Mutating a minibinder against a Spirosoma response regulator receiver protein

Target, a response regulator receiver protein from Spirosoma: MNTLPLFNSTTLPPLVLVLDDDEDDCFLLTHLVNELFSEQVSLVCTTNQADFLAQVASPEQALALIMLDYHLPLTTAEELICYIRAQADLQPVPVVVWSAQATPQQQQACLVNGASDYLAKQTGLGNLSAQLHQVFTRYILPLSGSSYR

Starting minibinder, 78 residues: QRRLRRRRAKLEFYDFIYDFLSSDFEDYEEALEAAEARRGYWEEVFPGDEEAFERFFGAFLEHLRRRRERRRRRRRRQ

Predicted structure:
């Protein structure tokens, strides 16, 4: 019964999709995650809403987590969360808001509108790496690795 | 153990990149020269994957050039 990998080795890793208009953040996230979590997580960081929505529409990878910067140039995080929660096929996907500037009002508004979590961006690579590990462990990695006994 | 040391060396390299991107340089030509001056050091200490290092370091330098162009455009509009 369990002599083969559960879903075969041709399955792409779970996708983390990020919307953050800061190109430095996207550069760091893309390279850091693909290096430290290779084969466990695939991360795509988009810098604008149009590219983000195009990725959401793609059926080729299992979308496992959405991460949104709070401050976006053309929309608010709350509005985008509401849009995501209105899509039936995205209902099970966790949405984490990830922001350098966090007020309690912003946090509450995101959570009330359906965000799974609201996190302050960490400064320093060690703190950032630890935060990413915690987020991925909570929302992705137990699903990928918890079946190994 | 060899895999752990290689991972640590890569993390130290990414920490350098992170600190560099977090710096607010007034002279990006000087910043690009400073980053390039460290290439030999990082190439020497980055274990076991010279092709990956060359690809990433080139991407990092190109990102710095594009970052400079973005800041010049934003300053003109202000």
């Amino acid at each position: 019964m369990n002599t083969l990998p559960l879903f075969n080795s041709t399955t792409l890793p779970p996708l983390v999709l990020v919307l953050d208009d800061d190109e430095d953040d996207c550069f760091l996230l893309t390279h850091l995650v693909n290096e430290l979590f290779s084969e466990q997580v695939s991360l795509v960081c988009t810098t604008n809403q149009a590219d983000f929505l195009a990725q959401v529409a793609s059926p080729e990878q299992a979308l496992a987590l959405i991460m949104l910067d709070y401050h976006l140039p053309l929309t608010t995080a709350e509005e985008l969360i509401c849009y995501i929660r209105a899509q039936a096929d995205l209902q099970p996907v966790p949405v984490v808001v990830w922001s350098a500037q966090a007020t309690p009002q912003q946090q509450q508004a995101c959570l009330v509108n359906g965000a799974s979590d609201y996190l302050a961006k960490q400064t320093g690579l060690g703190n950032l790496s630890a935060q990413l590990h915690q987020v991925f462990t909570r929302y992705i990695l137990p699903l990928s690795g918890s079946s190994y006994r | 153990q060899r895999r752990l040391r290689r991972r640590r060396a890569k993390l130290e390299f990414y920490d350098f990149i992170y600190d560099f991107l977090s710096s607010d340089f007034e002279d990006y030509e000087e910043a690009l020269e400073a980053a390039e001056a460290r290439r030999g050091y990082w190439e020497e200490v980055f274990p076991g994957d010279e092709e990956a290092f060359e690809r990433f370091f080139g991407a990092f330098l190109e990102h710095l050039r594009r970052r400079r162009e973005r800041r010049r455009r934003r300053r003109r509009r202000q």

All structures and binding effects described here are computed, and none has been measured.

1. The starting design is the current lead. Its K10, in helix 1, forms a salt bridge with target E35, and its F60, in helix 3, rests against target F27. Is K10Y/F60W predicted to impair binding? Result: Yes, and the pair is dropped. No reliable bound arrangement emerges. Tyrosine lacks lysine's charge and tryptophan needs more room than phenylalanine, so either mutation could be responsible.

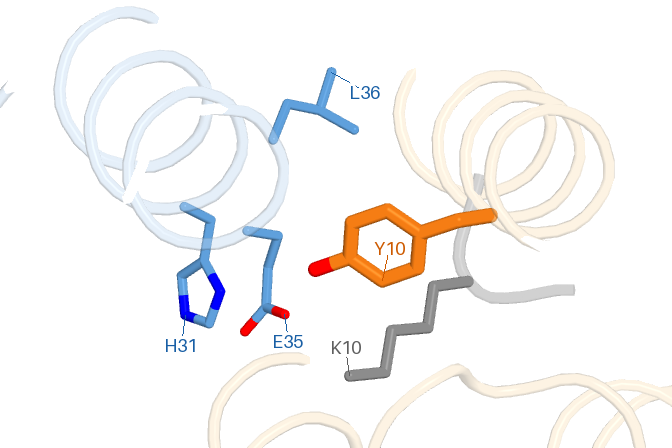
K10Y near target H31, E35 and L36, with the old side chain in gray, the new one in orange and target residues in blue. Dashes in these pictures mark polar contacts in a single prediction; the discussion ignores those that don't recur across predictions.

2. Would K10R alone, at the salt bridge to target E35, strengthen the modelled grip? Result: No, it stays roughly where it was, and K10 remains. Arginine keeps the bridge and also packs against E35. The binder gains some packing elsewhere but loses the hydrogen bonds from its Y14 and Y18. Either positive side chain appears to serve.

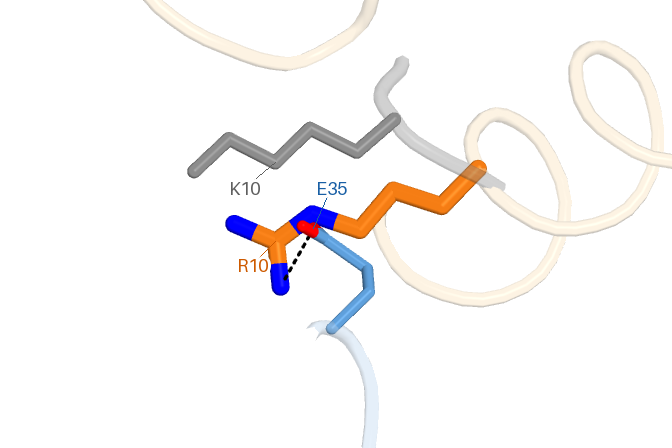
K10R beside target E35.

3. Binder Y14, in helix 1, lies against target E35 and hydrogen-bonds to it. Binder H63, in helix 3, touches target E23 and F27 and hydrogen-bonds to target D24. Is Y14G/H63W predicted to bind better than, worse than or the same as the current lead? Result: Worse, so neither is kept. The complex cannot be modelled with confidence. Glycine removes a side chain and tends to loosen helices, while tryptophan may crowd a polar site. The step cannot separate these effects.

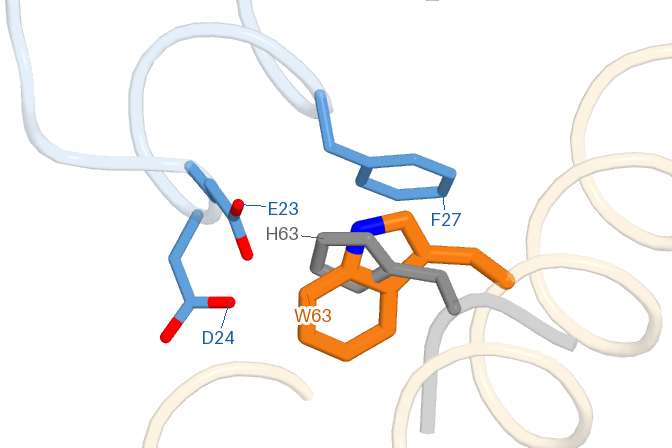
H63W with target E23, D24 and F27.

4. Binder F56, in helix 3, packs against target F27 and H31. Could F56L boost predicted affinity? Result: Yes, it likely does, and this variant becomes the current lead. Leucine keeps the H31 contact and gives up F27, while binder Y14 now reaches H31 too. A smaller hydrophobic side chain may let the helices settle more comfortably around that histidine.

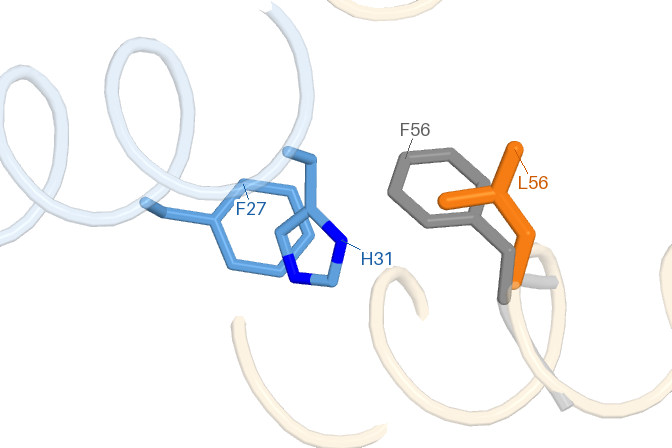
F56L with target F27 and H31.

5. Binder Y14 now touches target H31, E35 and L125, and binder R67, in helix 3, forms a salt bridge with target D24. Does Y14L/R67K represent an improvement in predicted binding? Result: Yes, and both mutations join the current lead. L14 contacts target H31, L32 and E35, K67 preserves the bridge, and binder L11 gains target L36. Better packing against the target's leucines is a plausible reason, though neither mutation can be credited alone.

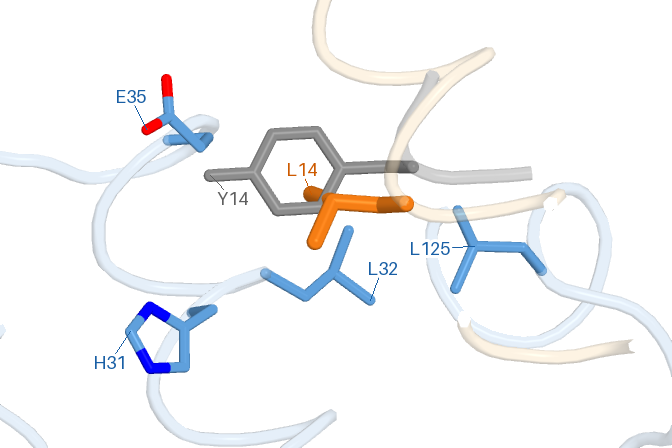
Y14L among target H31, L32, E35 and L125.

6. Binder L21, in helix 1, sits against target D24 and L28. Is L21F expected to impair binding? Result: No, predicted binding is left about intact, and L21 stays. The ring keeps D24 and trades L28 for target F27, which binder F60 also picks up. This looks like an even exchange of hydrophobic contacts.

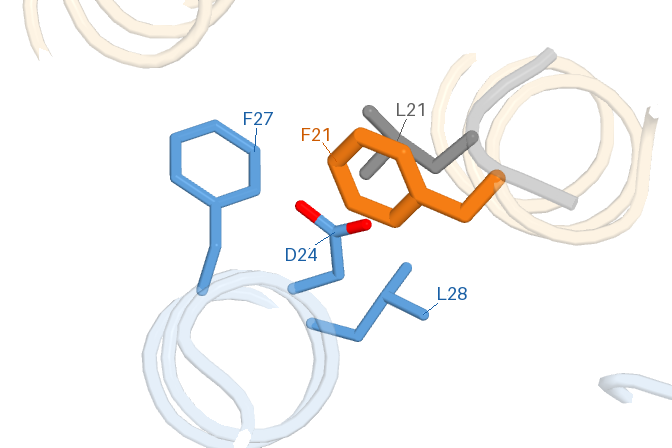
L21F with target D24, F27 and L28.

7. Binder Y41, in helix 2, has no lasting contact with the target. Would Y41F strengthen the computed grip? Result: No, it hardly moves, and the mutation is not kept. F41 also stays clear of the target, so the lost hydroxyl probably has no role at the interface.

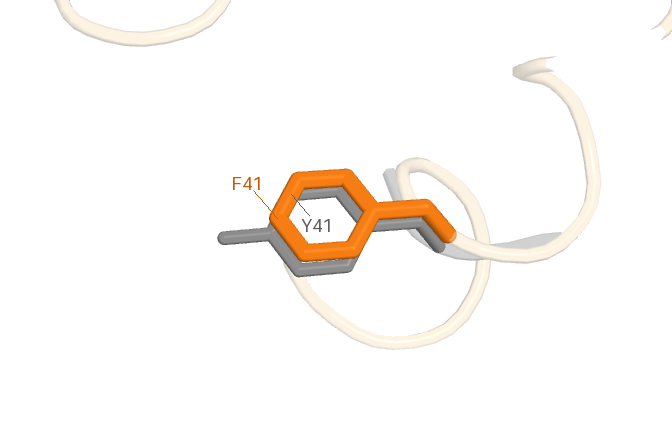
Y41F, with no target residue close enough to draw.

8. Binder L21 touches target D24 and L28, while binder K67 packs against D24 and pairs with its charge. How does L21M/K67R compare with the current lead in predicted binding? Result: It is far worse and is discarded. M21 contacts target D24, F27 and L28, and R67 retains the salt bridge without the packing. These modest shifts do not explain so large a drop, particularly as earlier leads carried R67, and neither mutation is isolated.

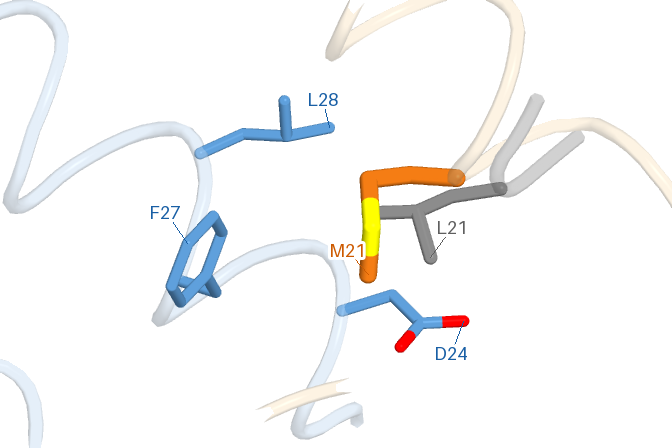
L21M with target D24, F27 and L28.

9. Binder F60 only grazes target F27 in the current lead. Could F60D boost predicted affinity? Result: No, it likely reduces it sharply, so F60 stays. No dependable placement on the target is found. Aspartate puts a negative charge near a hydrophobic ring on an already acidic surface. F60 may also support the binder's own fold, which would make it matter more than its light contact suggests.

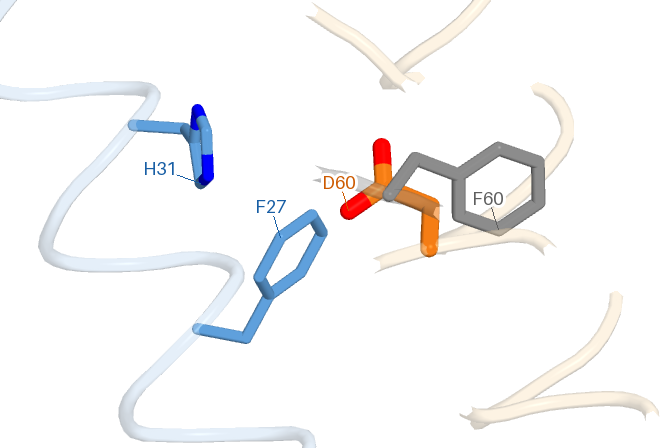
F60D near target F27 and H31.

10. Binder Y18, in helix 1, packs against target L28 and the loop residue G124, as well as L125, and hydrogen-bonds to the G124 backbone. Is Y18I an improvement in modelled binding? Result: No, it is a regression, and Y18 is retained. Isoleucine holds both leucines but loses G124, and binder A59 slips away from target F27. Tyrosine's reach and hydroxyl probably help secure the target loop.

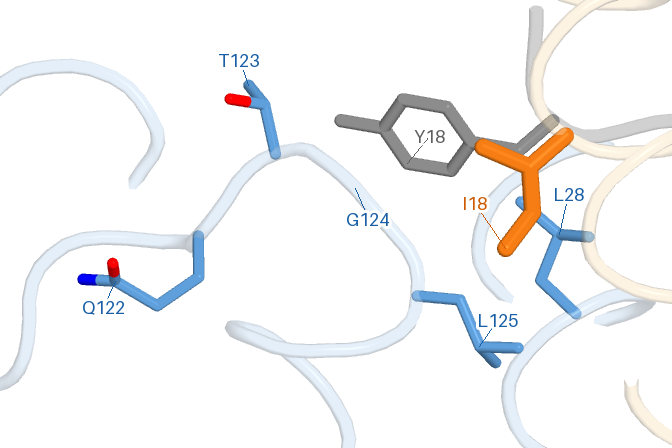
Y18I with target L28, Q122, T123, G124 and L125.

11. Binder F60 brushes target F27, and binder K67 makes the salt bridge to target D24. Does F60Y/K67A impair predicted binding? Result: Yes, severely, and the current lead stands. The bound position is too uncertain to read contacts from. Alanine cannot form the bridge, and tyrosine adds a hydroxyl to what may be a buried site. Either or both could account for the loss.

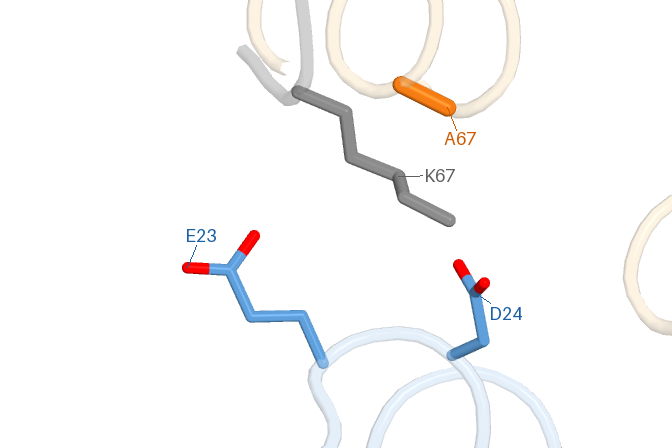
K67A near target E23 and D24.

12. Binder H63 lies against target E23 and F27 and hydrogen-bonds to target D24. Would H63N strengthen the modelled grip? Result: No, it weakens it greatly, and H63 stays. Asparagine keeps only F27, and new contacts with that ring from binder L21, L56 and F60 do not compensate. Histidine seems to have the size and bonding geometry to engage the acidic residues and the ring together.

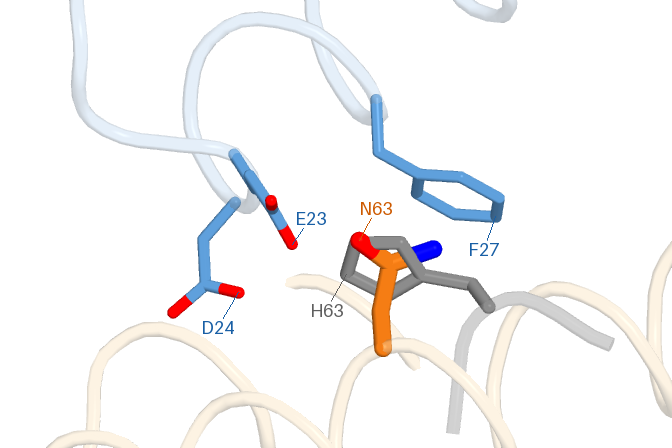
H63N with target E23, D24 and F27.

13. Binder A59, in helix 3, touches target F27. Is A59E predicted to be better, worse or the same? Result: About the same, so A59 remains. Glutamate replaces the F27 contact with a hydrogen bond to target H31, and packing on target E35 passes from binder L14 to L11. The new polar contact may simply offset the lost nonpolar one.

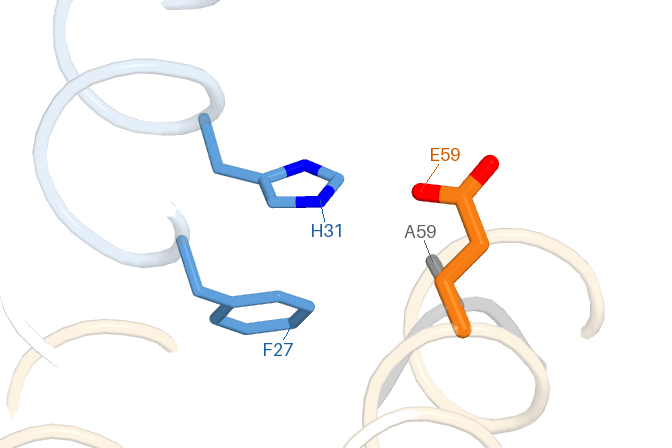
A59E with target F27 and H31.

14. Binder L56 rests on target H31. Could L56T boost computed affinity? Result: No, it likely lowers it, and leucine is kept. Threonine, shorter and more polar, scarcely reaches H31. Together with step 4, this suggests that the site prefers a medium hydrophobic side chain, with phenylalanine too bulky and threonine too small.

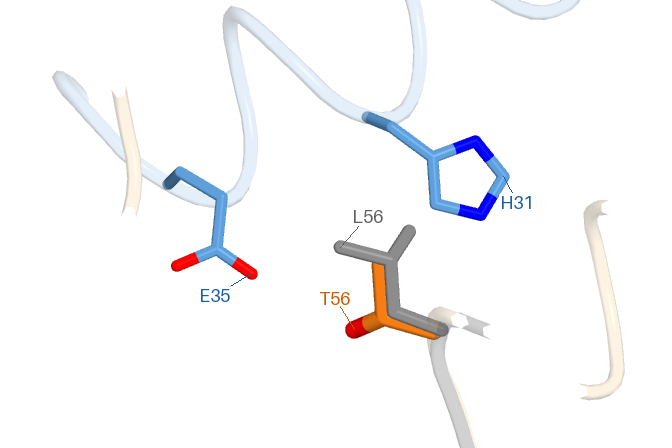
L56T near target H31 and E35.

15. Binder F13, in helix 1, makes no persistent contact with the target. Does F13L represent an improvement in predicted binding? Result: Yes, and it enters the current lead. L13 does not engage the target either. Packing on target E35 moves from binder L14 to L11, but the same shift brought no gain in step 13. The contacts leave this result unexplained, though an effect on the binder's own helices is possible.

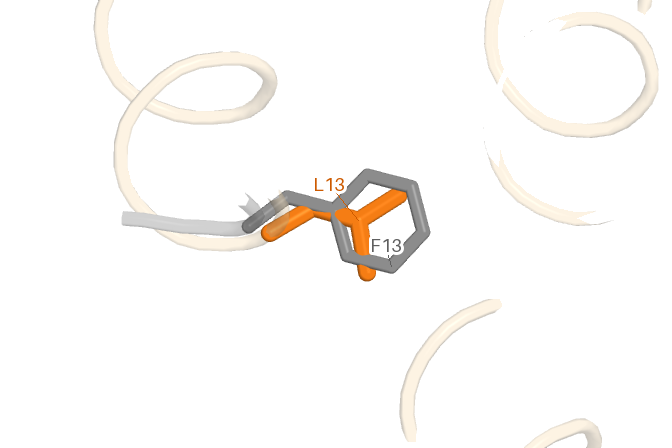
F13L, with no target residue near enough to be shown.

16. Binder L21 packs against target D24 and L28. Is L21R predicted to impair binding? Result: Yes, and L21 is retained. Arginine forms salt bridges with target D22 and D25 but abandons leucine's packing. Exposed charge pairs compete with water and may be worth less here than the hydrophobic contact, which phenylalanine could supply in step 6.

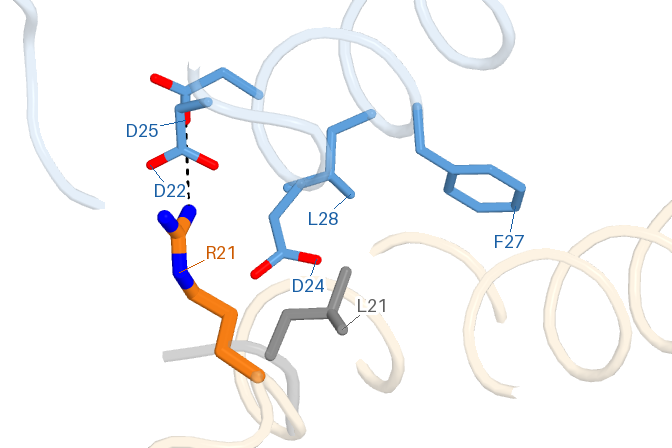
L21R with target D22, D24, D25, F27 and L28.

17. Binder R7, in helix 1, only skims target E35 and L36, and binder E54, in helix 3, has no regular target contact. Would R7H/E54F strengthen the predicted grip? Result: No, it weakens it, and both are dropped. H7 packs against E35 and hydrogen-bonds to it, while F54 stays off the target. The contacts do not account for the decline. Losing a positive charge or exposing a hydrophobic ring might contribute.

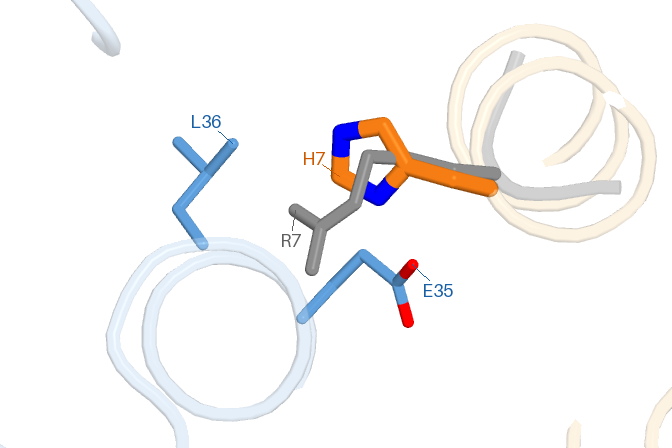
R7H with target E35 and L36.

18. Binder K10 packs against target E35 and forms a salt bridge with it, and binder D15, in helix 1, touches target L125. Is K10R/D15E expected to bind better, worse or the same? Result: About the same, and the current lead is unchanged. Both new side chains keep their predecessors' charges and contacts, which suggests that these sites tolerate a little extra length.

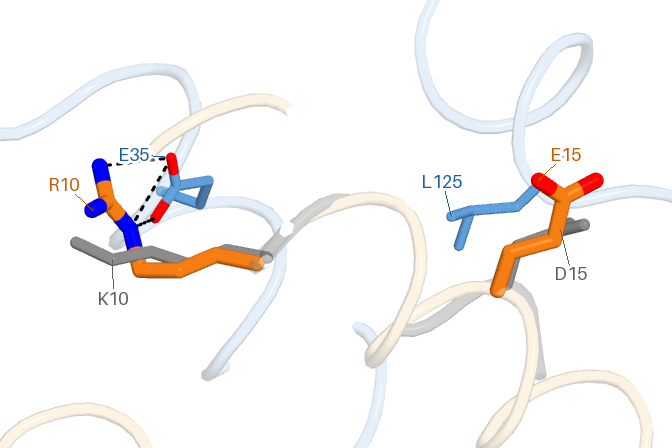
K10R/D15E with target E35 and L125.

The best design overall comes from step 15 and carries F13L/Y14L/F56L/R67K. It is predicted to bind far better than the starting design, and its interface is modelled with confidence.

Final sequence: QRRLRRRRAKLELLDFIYDFLSSDFEDYEEALEAAEARRGYWEEVFPGDEEAFERLFGAFLEHLRRKRERRRRRRRRQ

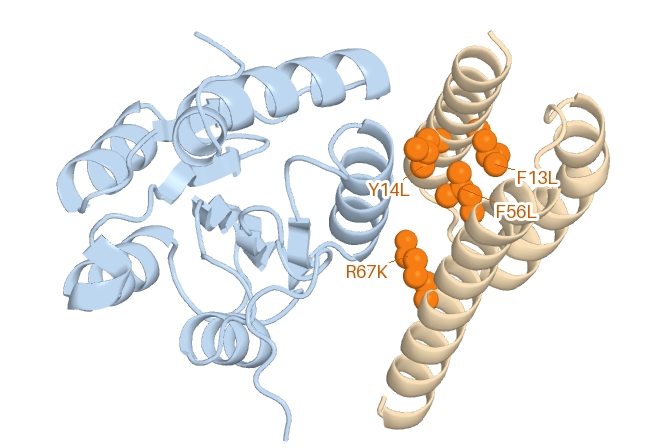
The whole final complex, with the target in pale blue, the binder in pale orange and side chains that differ from the start as orange spheres.

The predictions favor a binder that lays helices 1 and 3 over the target's hydrophobic patch and meets the acidic residues at either end with positive charge. On the patch, binder L11 and L14 cover target L36, L32 and H31, while I17 and A59 touch target F27. Position 56 does best with leucine against target H31. Position 21 suits leucine or phenylalanine, and position 18 favors tyrosine, which spans target L28 and L125 and bonds to the G124 backbone. At the acidic ends, binder position 10 takes lysine or arginine for target E35, K67 and R70 pair with target D24 and E23, and H63 links that acidic pair to target F27. Away from the contacts, leucine is preferred to phenylalanine at binder position 13.

The predictions argue against shortening binder Y18, H63 or L56, trading the packing of L21 for salt bridges, and putting an acidic residue at position 60. Phenylalanine is the safest choice there, since every variant that replaced it fared worse, although only aspartate was tried alone.